# Side-chain preferences at a nanobody interface with a Mycobacteroides RidA family protein

Target, a RidA family protein from Mycobacteroides: MRPITNDQAPEPFGAYSPAVRIGNLVQVSGQIGFDRATAGFAAGDAYRQTVQALNNVRTLLQEADLDLADLLMLRVYAAAAEDFPAINEAFQDVLVEPYPARTTLFGGLPAGVLVEIDGLAVAADV

Starting nanobody (VHH): EVQLVESGGGVVQPGGSLRLSCVASRIIFSKTYMAWYRQTPGNQRDWLATITSRGFTFYADSVKGRFTVSRDNAKNTVYLQMNSLRPEDTALYYCRDKSDDYWGQGTLVTVSS

A model of the two together, with the target as the first chain:
């Protein structure tokens, strides 16, 4: 299992890798709407936080020579159901068809964090 | 300064209908998503419905099928159409700009015979 990192991605807060690869599988750890370039959250709403979280996923996938189009599965953790339409709009604006599989759960995020996203990508076989 | 002003509250009999309005000033309304909440004394504000700038909607289970949220971007207004009202719908109703996190002052709805 090979860890994947990037200087532009947020630094992890614990005993985990930002992403890991085994063979053709790349799992990206949960990303929140933190923009390392601004040293803060992408401000405000769930749409903006979702765009930033997806860009953080993209950044880590690109270190493994993959992109958002290679996603098989996204798991989405939303702070509250009231933000679901805005999160879905951000997905439509950032992802390309065909969309990955998705599960969305509500609750369990720290104050100020409206969305967290992890992703499983699959590299093409030879 | 951003201002959100709710109106359309009042007293209505059970089974009746009301349409609430929320007029926004000094925001880029066409790029915001808006939500409705209600609050009874001593309780937290309950989320009811959300509408995005493009008109996508999502509802709390307690009001799904009875309440409809809509928007008119030319008038900087979001609406809540409330049908089949019940005594438990009695509350202070708030609109919220979810994009910029502003609240209105609330409008009172009373459902009683």
């Amino acid at each position: 299992m090979r860890p994947i990192t990037n200087d532009q991605a947020p630094e992890p807060f614990g005993a985990y890798s930002p992403a890991v690869r085994i063979g053709n599988l790349v799992q990206v750890s949960g990303q929140i709407g933190f923009d390392r370039a601004t040293a803060g959250f992408a401000a405000g709403d769930a749409y903006r936080q979702t765009v930033q979280a997806l860009n953080n996923v993209r950044t880590l996938l690109q270190e493994a020579d993959l992109d958002l189009a290679d996603l098989l599965m996204l798991r989405v953790y939303a702070a509250a159901a009231e933000d679901f339409p805005a999160i879905n709009e951000a997905f439509q604006d950032v992802l390309v068809e065909p969309y990955p599989a998705r599960t969305t759960l509500f609750g369990g995020l720290p104050a100020g964090v409206l969305v967290e996203i992890d992703g499983l990508a699959v590299a093409a076989d030879v | 300064e951003v201002q959100l002003v709710e109106s359309g509250g009042g007293v209505v009999q059970p089974g009746g209908s009301l349409r609430l309005s929320c007029v926004a000033s000094r925001i880029i309304f066409s790029k915001t998503y808006m939500a409705w909440y209600r609050q009874t004394p001593g309780n937290q504000r309950d989320w009811l419905a959300t509408i995005t700038s493009r008109g996508f909607t999502f509802y709390a289970d307690s009001v799904k099928g009875r309440f409809t949220v809509s928007r008119d971007n030319a008038k900087n207004t979001v609406y809540l159409q409330m049908n089949s009202l019940r005594p438990e719908d009695t509350a202070l109703y708030y609109c919220r700009d979810k994009s910029d996190d502003y609240w209105g002052q609330g409008t009172l709805v009373t459902v009683s015979s």

The site is a largely helical, acidic surface running from target Ala81 to Asp93, with Asp45 and Ala46 alongside. Its carboxylates, including those of Glu82, Asp83 and Glu89, flank a small nonpolar patch at Pro85 and Ala86. The nanobody lays CDR2 along this surface and reaches Asp83 with Tyr33 of CDR1, while framework and CDR3 residues gather around Glu82. Numbering is sequential along each chain and follows no antibody scheme.

All structures and effects on binding described here are computed, and none has been measured. Each trial makes one mutation in the working design, meaning the best nanobody so far, and is judged against it.

## CDR2 and the acidic patch beside CDR3

Trial 1 makes Thr52→Ser in CDR2, where the threonine rests against target Pro85 and Glu89 and hydrogen-bonds to the latter. The mutation is predicted to be very helpful and enters the working design. Serine keeps those contacts, while binder Ser53 and the Arg54 backbone gain hydrogen bonds to Glu89, and binder Thr50 now packs against target Glu82. Removing the methyl group probably lets the loop settle more closely onto the helix.

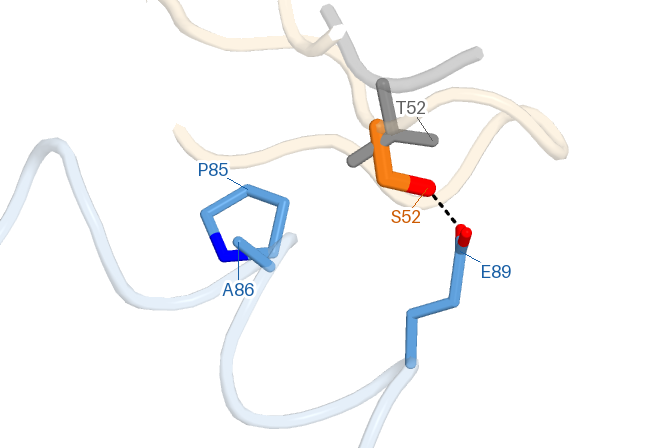
Thr52→Ser beside target Pro85, Ala86 and Glu89, with the old side chain in gray, the new one in orange and target residues in blue. Each close-up shows one of several predicted models, with close polar atoms joined by dashes; the text follows the consensus of the predictions, so the two can differ.

Trial 2, Ser52→Gly, removes the side chain that now meets target Pro85 and bonds to Glu89. It is predicted to be harmless but brings no gain, so serine stays. Glycine only grazes these residues, which suggests that the serine's own contacts contribute little.

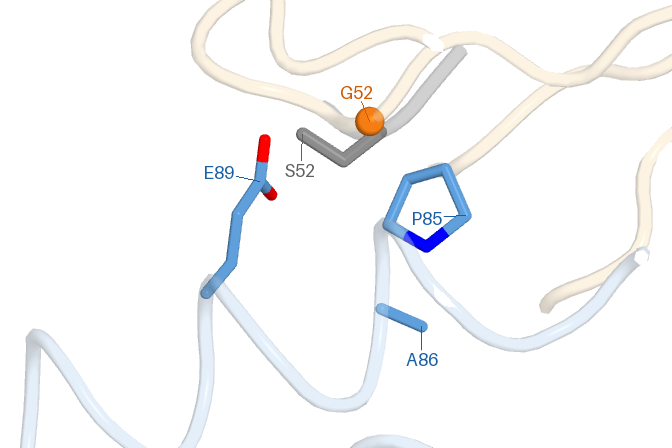
Ser52→Gly with target Pro85, Ala86 and Glu89.

In trial 3, Phe58→Ala removes a CDR2 ring that lies against target Ala81, Phe84, Pro85 and Phe106. The predicted effect is neutral, and phenylalanine is retained. Alanine reaches only Pro85, and the contacts do not explain why so much nonpolar packing can be lost without evident cost.

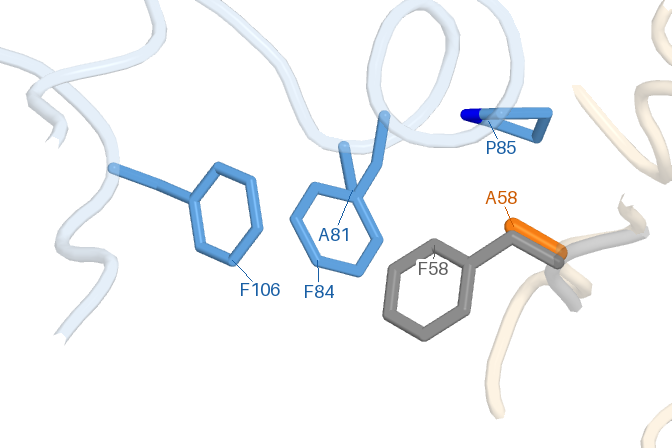
Phe58→Ala with target Ala81, Phe84, Pro85 and Phe106.

Trial 4 makes Lys98→Arg in CDR3, where lysine leans on target Glu82 and forms salt bridges with Glu82 and Asp83. This is predicted to be harmful and is not kept. Arginine makes the same contacts, so the cause is unclear, although its broader guanidinium group may fit less comfortably between the carboxylates.

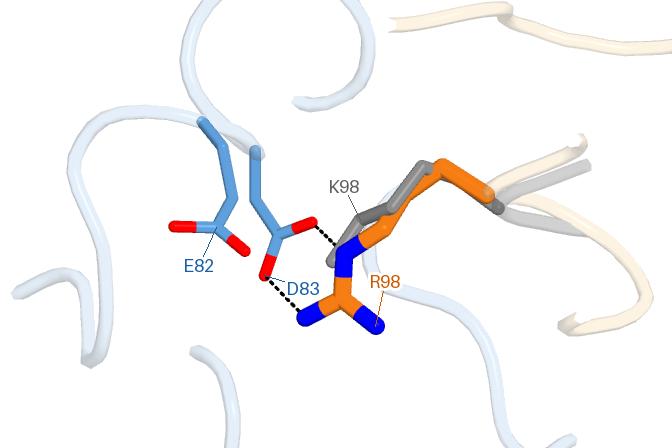
Lys98→Arg beside target Glu82 and Asp83.

Trial 5, Gly55→Ala, adds a methyl group to a CDR2 residue that only brushes target Glu89. The mutation is predicted to be harmless, and the working design is unchanged. Alanine has no persistent contact with the target, consistent with a position that contributes little directly.

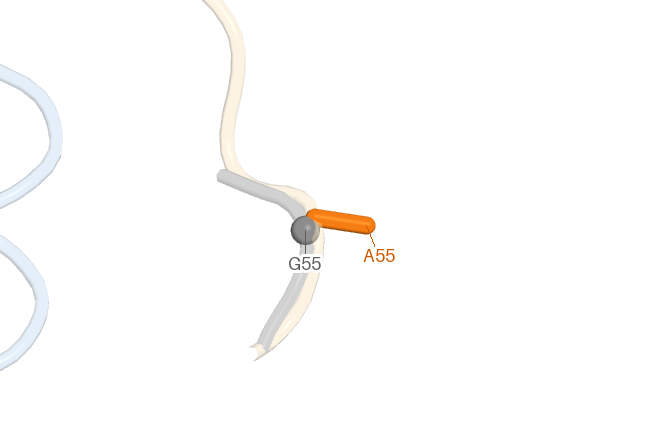
Gly55→Ala, with no target residue near enough to be drawn.

In trial 6, Thr50→Lys replaces a CDR2 residue that hydrogen-bonds to the backbone of target Glu82 and packs against Glu82 and Pro85. It is predicted to be very harmful and is dropped. No reliable binding arrangement emerges for the variant. A positive charge might seem suited to this acidic surface, but the long side chain probably lacks room and cannot reproduce the short threonine's bond.

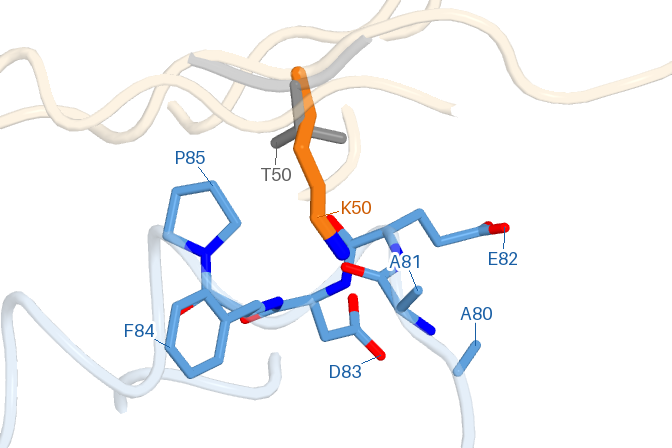
Thr50→Lys laid onto the working design's pose, with target Ala80 through Pro85.

## The CDR2 turn and the edge at target Asp45

Trial 7 makes Arg54→Asn in CDR2. The arginine forms salt bridges with target Glu89 and Asp93, and also engages Glu89 through packing and hydrogen bonds involving each residue's backbone. The mutation is predicted to be helpful and joins Ser52 in the working design. Asparagine still lies against Glu89 and gains a hydrogen bond to target Gln92, while binder Ser52 loses its bond to Glu89. A compact amide may cost less to hold in place than a flexible arginine, whose salt bridges must compete with water.

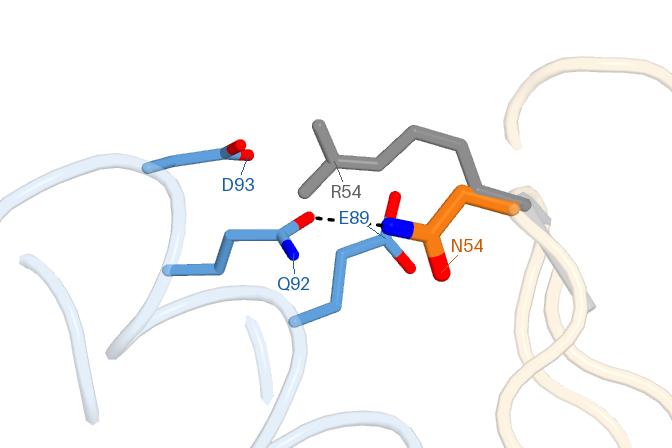
Arg54→Asn with target Glu89, Gln92 and Asp93.

Trial 8, Ser99→Val, alters a CDR3 residue in marginal contact with target Asp45. It is predicted to make little difference and is not carried forward. Valine packs against Asp45 while binder Tyr33 ceases to, and binder Ser52 regains its bond to target Glu89. The exchange of packing partners may leave little net benefit.

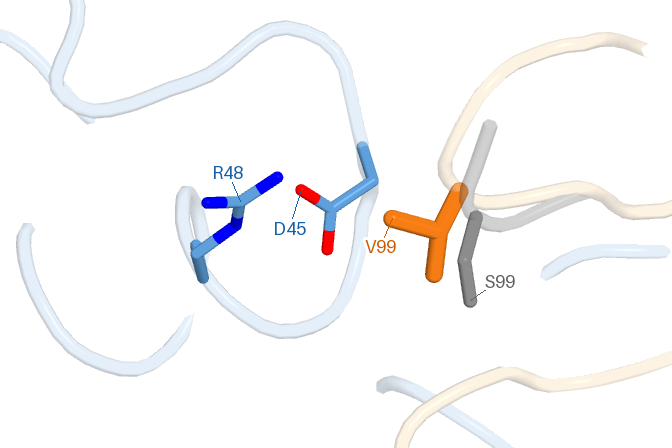
Ser99→Val near target Asp45 and Arg48.

## CDR2 along the helical face

In trial 9, Ser52→Trp places a large ring system where serine sits against target Pro85 and Glu89. The predicted effect is very harmful, so serine remains. The variant cannot be placed on the target with confidence. Since glycine is tolerated and serine does much better than threonine, limited space is the likely explanation.

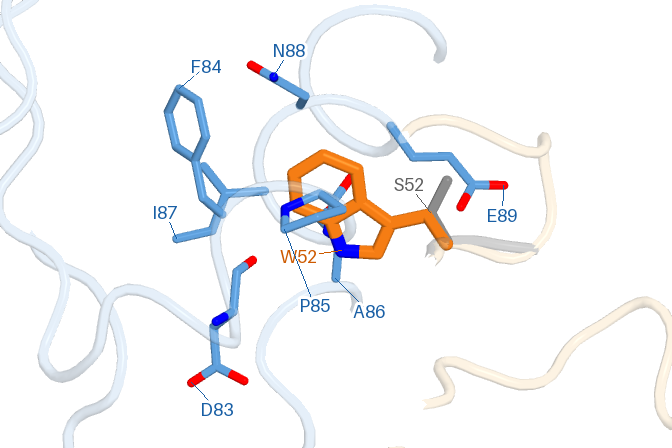
Ser52→Trp laid onto the working design's pose, with target Asp83 through Glu89.

Trial 10, Thr50→Tyr, returns to the residue that bonds to the target Glu82 backbone and touches Pro85. The mutation is predicted to be very harmful and is discarded. No dependable complex is obtained. Tyrosine retains a hydroxyl but carries it much farther from the main chain, on a ring that probably crowds the target.

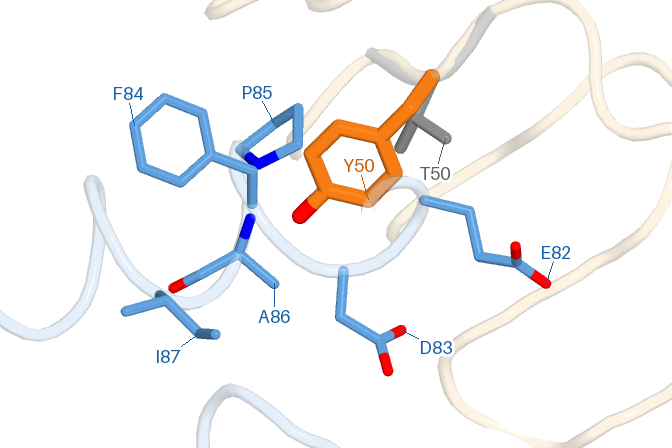
Thr50→Tyr laid onto the working design's pose, with target Glu82 through Ile87.

Trial 11 makes Phe58→Ile, replacing the ring that covers target Ala81, Phe84, Pro85 and Phe106. This is predicted to be harmful, and phenylalanine stays. Isoleucine loses only Phe106, which is not a sufficient explanation, because alanine loses more without penalty in an earlier working design. The β-branched shape may instead sit awkwardly here.

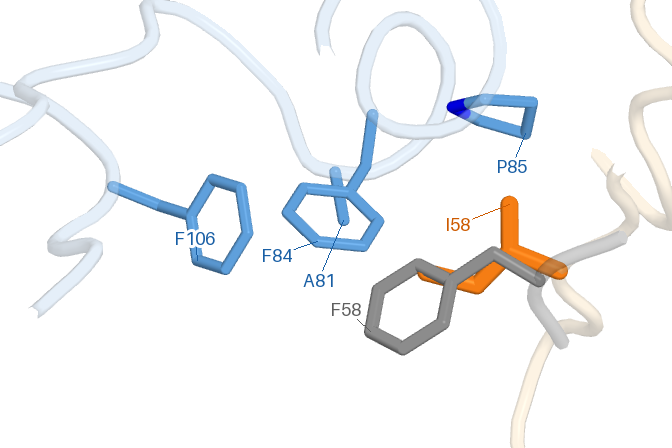
Phe58→Ile with target Ala81, Phe84, Pro85 and Phe106.

In trial 12, Asn54→Tyr replaces the amide that touches target Glu89 and bonds to Gln92. A harmful effect is predicted, so the mutation is set aside. Tyrosine packs along target Glu89, Gln92 and Asp93 and hydrogen-bonds to Asp93, while its backbone and binder Ser52 both bond to Glu89. These additions apparently fail to offset the extra bulk or the lost bond to Gln92.

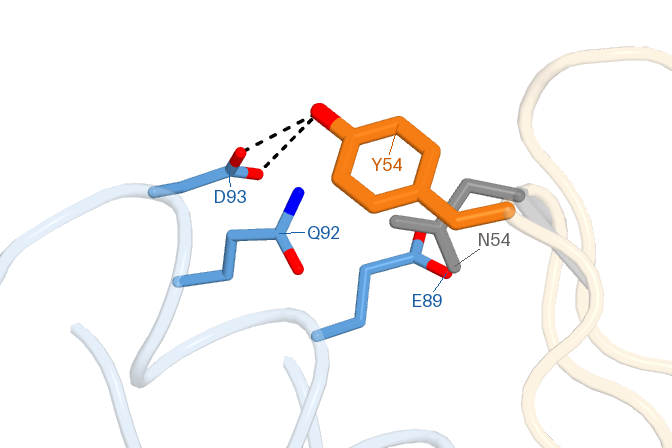
Asn54→Tyr beside target Glu89, Gln92 and Asp93.

Trial 13, Asn54→Leu, exchanges the same partner of target Glu89 and Gln92 for a nonpolar residue of similar shape. It too is predicted to be harmful, and asparagine is kept. Leucine rests on Glu89, and hydrogen bonds to that residue return from its backbone and from binder Ser52. Arginine, tyrosine and leucine all lack the bond to Gln92, making it a plausible source of asparagine's advantage.

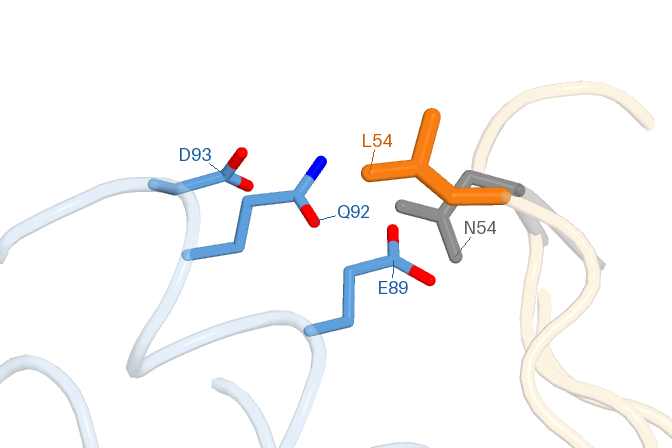
Asn54→Leu beside target Glu89, Gln92 and Asp93.

Trial 14 makes Thr50→Glu, putting a carboxylate where threonine meets target Glu82 and Pro85. The mutation is predicted to be very harmful and is not adopted. The variant's placement is too uncertain to assign contacts. Repulsion from target Glu82 and Asp83 may contribute, but positive, neutral and negative replacements all fare badly, pointing to excess size or loss of the backbone bond.

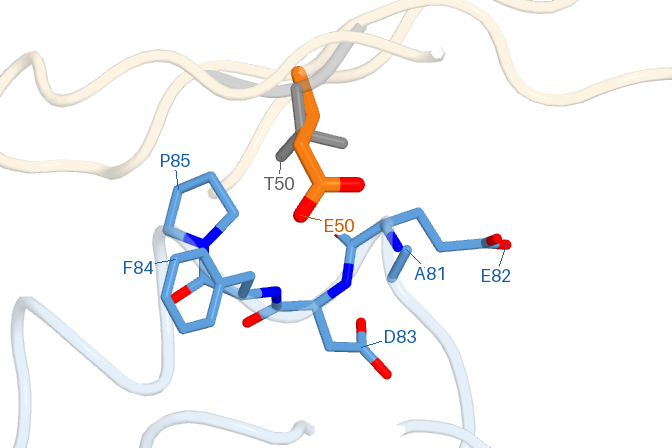
Thr50→Glu laid onto the working design's pose, with target Ala81 through Pro85.

## CDR1 and the neighboring CDR2 residues

In trial 15, Tyr33→Asn shortens a CDR1 residue that lies against target Asp45, Asp83 and Ala86 and hydrogen-bonds to Asp83 and the Ala46 backbone. It is predicted to be very harmful, and tyrosine is retained. The variant has no trustworthy modelled orientation on the target. Asparagine is probably too short to bridge these separate stretches of the target chain, and it lacks the ring's packing surface.

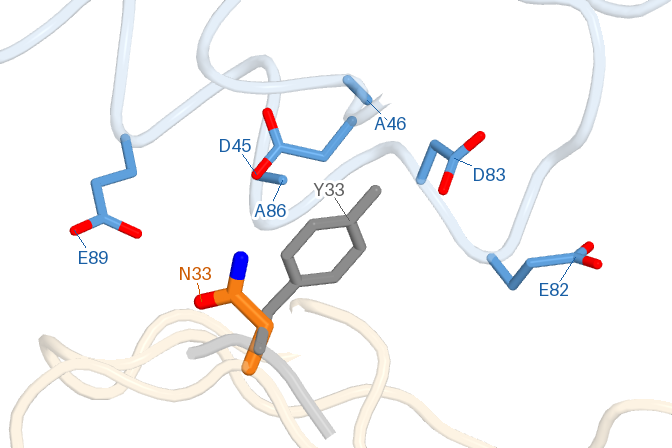
Tyr33→Asn laid onto the working design's pose, with target Asp45, Ala46, Glu82, Asp83, Ala86 and Glu89.

Trial 16, Phe56→Tyr, adds a hydroxyl to the CDR2 ring lying along target Pro85, Asn88, Glu89 and Gln92. The change is predicted to be harmless, without an advantage that would displace phenylalanine. Tyrosine preserves the packing and adds a hydrogen bond to Gln92, which may do little more than replace a bond to water.

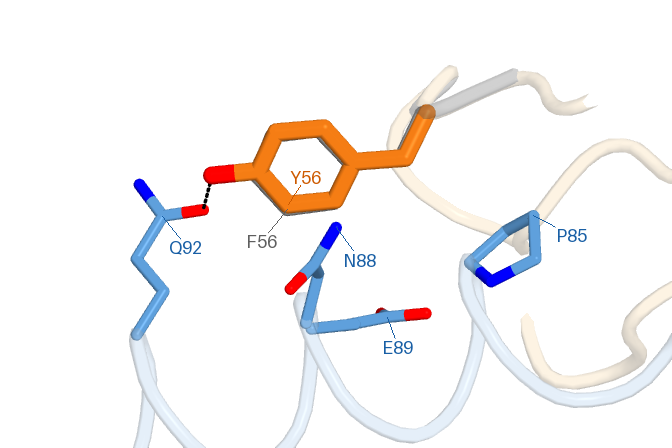
Phe56→Tyr with target Pro85, Asn88, Glu89 and Gln92.

Trial 17 makes Ser53→Thr in CDR2, where serine hydrogen-bonds to target Glu89 through both backbone and side chain. The predicted effect is harmful, and serine stays. Threonine keeps those bonds and adds packing against Glu89, and binder Ser52 bonds to that glutamate again. The contacts do not account for the result, though the added methyl group may strain the turn.

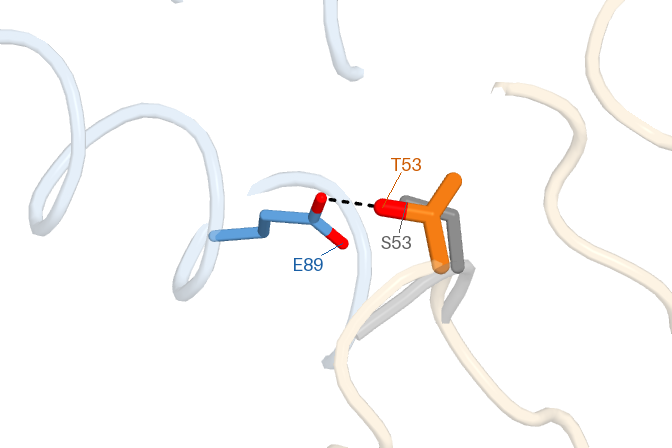
Ser53→Thr beside target Glu89.

In trial 18, Thr32→Asn changes a CDR1 residue with no lasting target contact. The mutation is predicted to be helpful and is carried forward. Asparagine makes no steady contact either, but binder Phe29 now packs against target Tyr47 and Arg48, and binder Lys31 against Tyr47. Binder Arg96 loses its salt bridge to target Glu82. The benefit is probably indirect, arising from a CDR1 conformation that brings neighboring side chains onto the target.

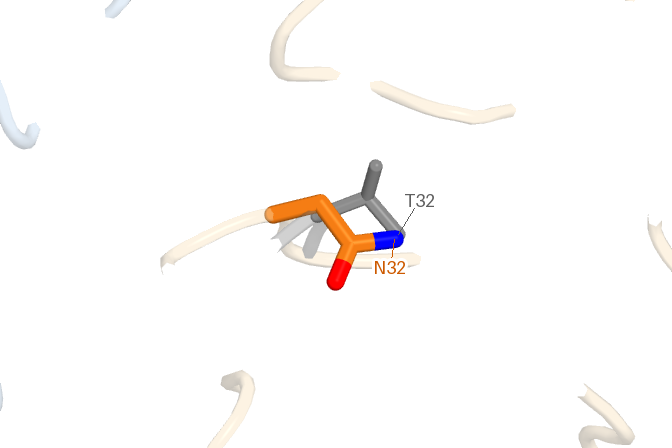
Thr32→Asn, with no target residue near enough to be drawn.

## The whole interface

The best design overall carries Thr32→Asn + Thr52→Ser + Arg54→Asn. Together these mutations are predicted to be very helpful relative to the starting nanobody, and the interface is modelled with confidence.

Final nanobody: EVQLVESGGGVVQPGGSLRLSCVASRIIFSKNYMAWYRQTPGNQRDWLATISSNGFTFYADSVKGRFTVSRDNAKNTVYLQMNSLRPEDTALYYCRDKSDDYWGQGTLVTVSS

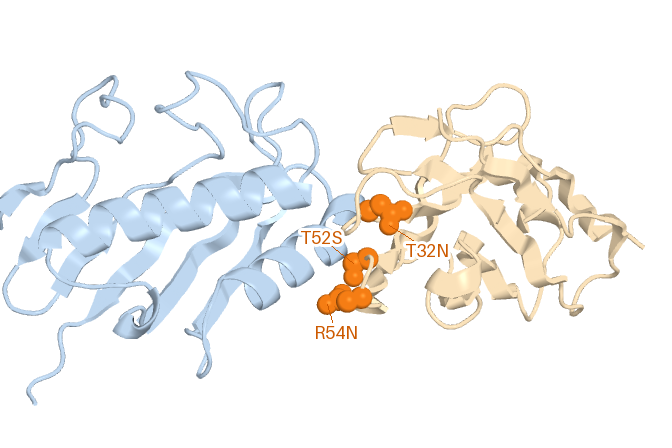
The whole final complex, with the target in pale blue, the binder in pale orange and side chains that differ from the start as orange spheres.

## What the target wants from a binder

The predictions favor small residues where CDR2 approaches target Glu82, Pro85 and Glu89. Binder Thr50 supplies a short hydroxyl group for the Glu82 backbone, position 52 suits serine or glycine, and Ser53 bonds to Glu89. At binder position 54, asparagine reaching target Gln92 is preferred to the charged, aromatic and aliphatic alternatives tried.

Around this center, the predictions favor binder Tyr33 spanning target Ala46 and Asp83, and lysine over arginine at position 98, facing target Glu82 and Asp83. Binder position 56 accepts phenylalanine or tyrosine, and position 58 phenylalanine or alanine. Binder Asn32 appears to help CDR1 extend onto target Tyr47 and Arg48. In the final model, framework Tyr37 and Trp47 also contact target Glu82, and binder Lys31 pairs with target Glu89 and Asp93, but their importance is untested.

The changes most clearly disfavored in the binder are larger side chains at position 50, whatever their charge, a bulky ring at 52, and shortening Tyr33 to asparagine. β-Branched residues also fare worse at 52, 53 and 58. Neither extra contacts nor positive charge guarantees better predicted binding to this acidic surface, where a close, uncrowded fit appears to matter more.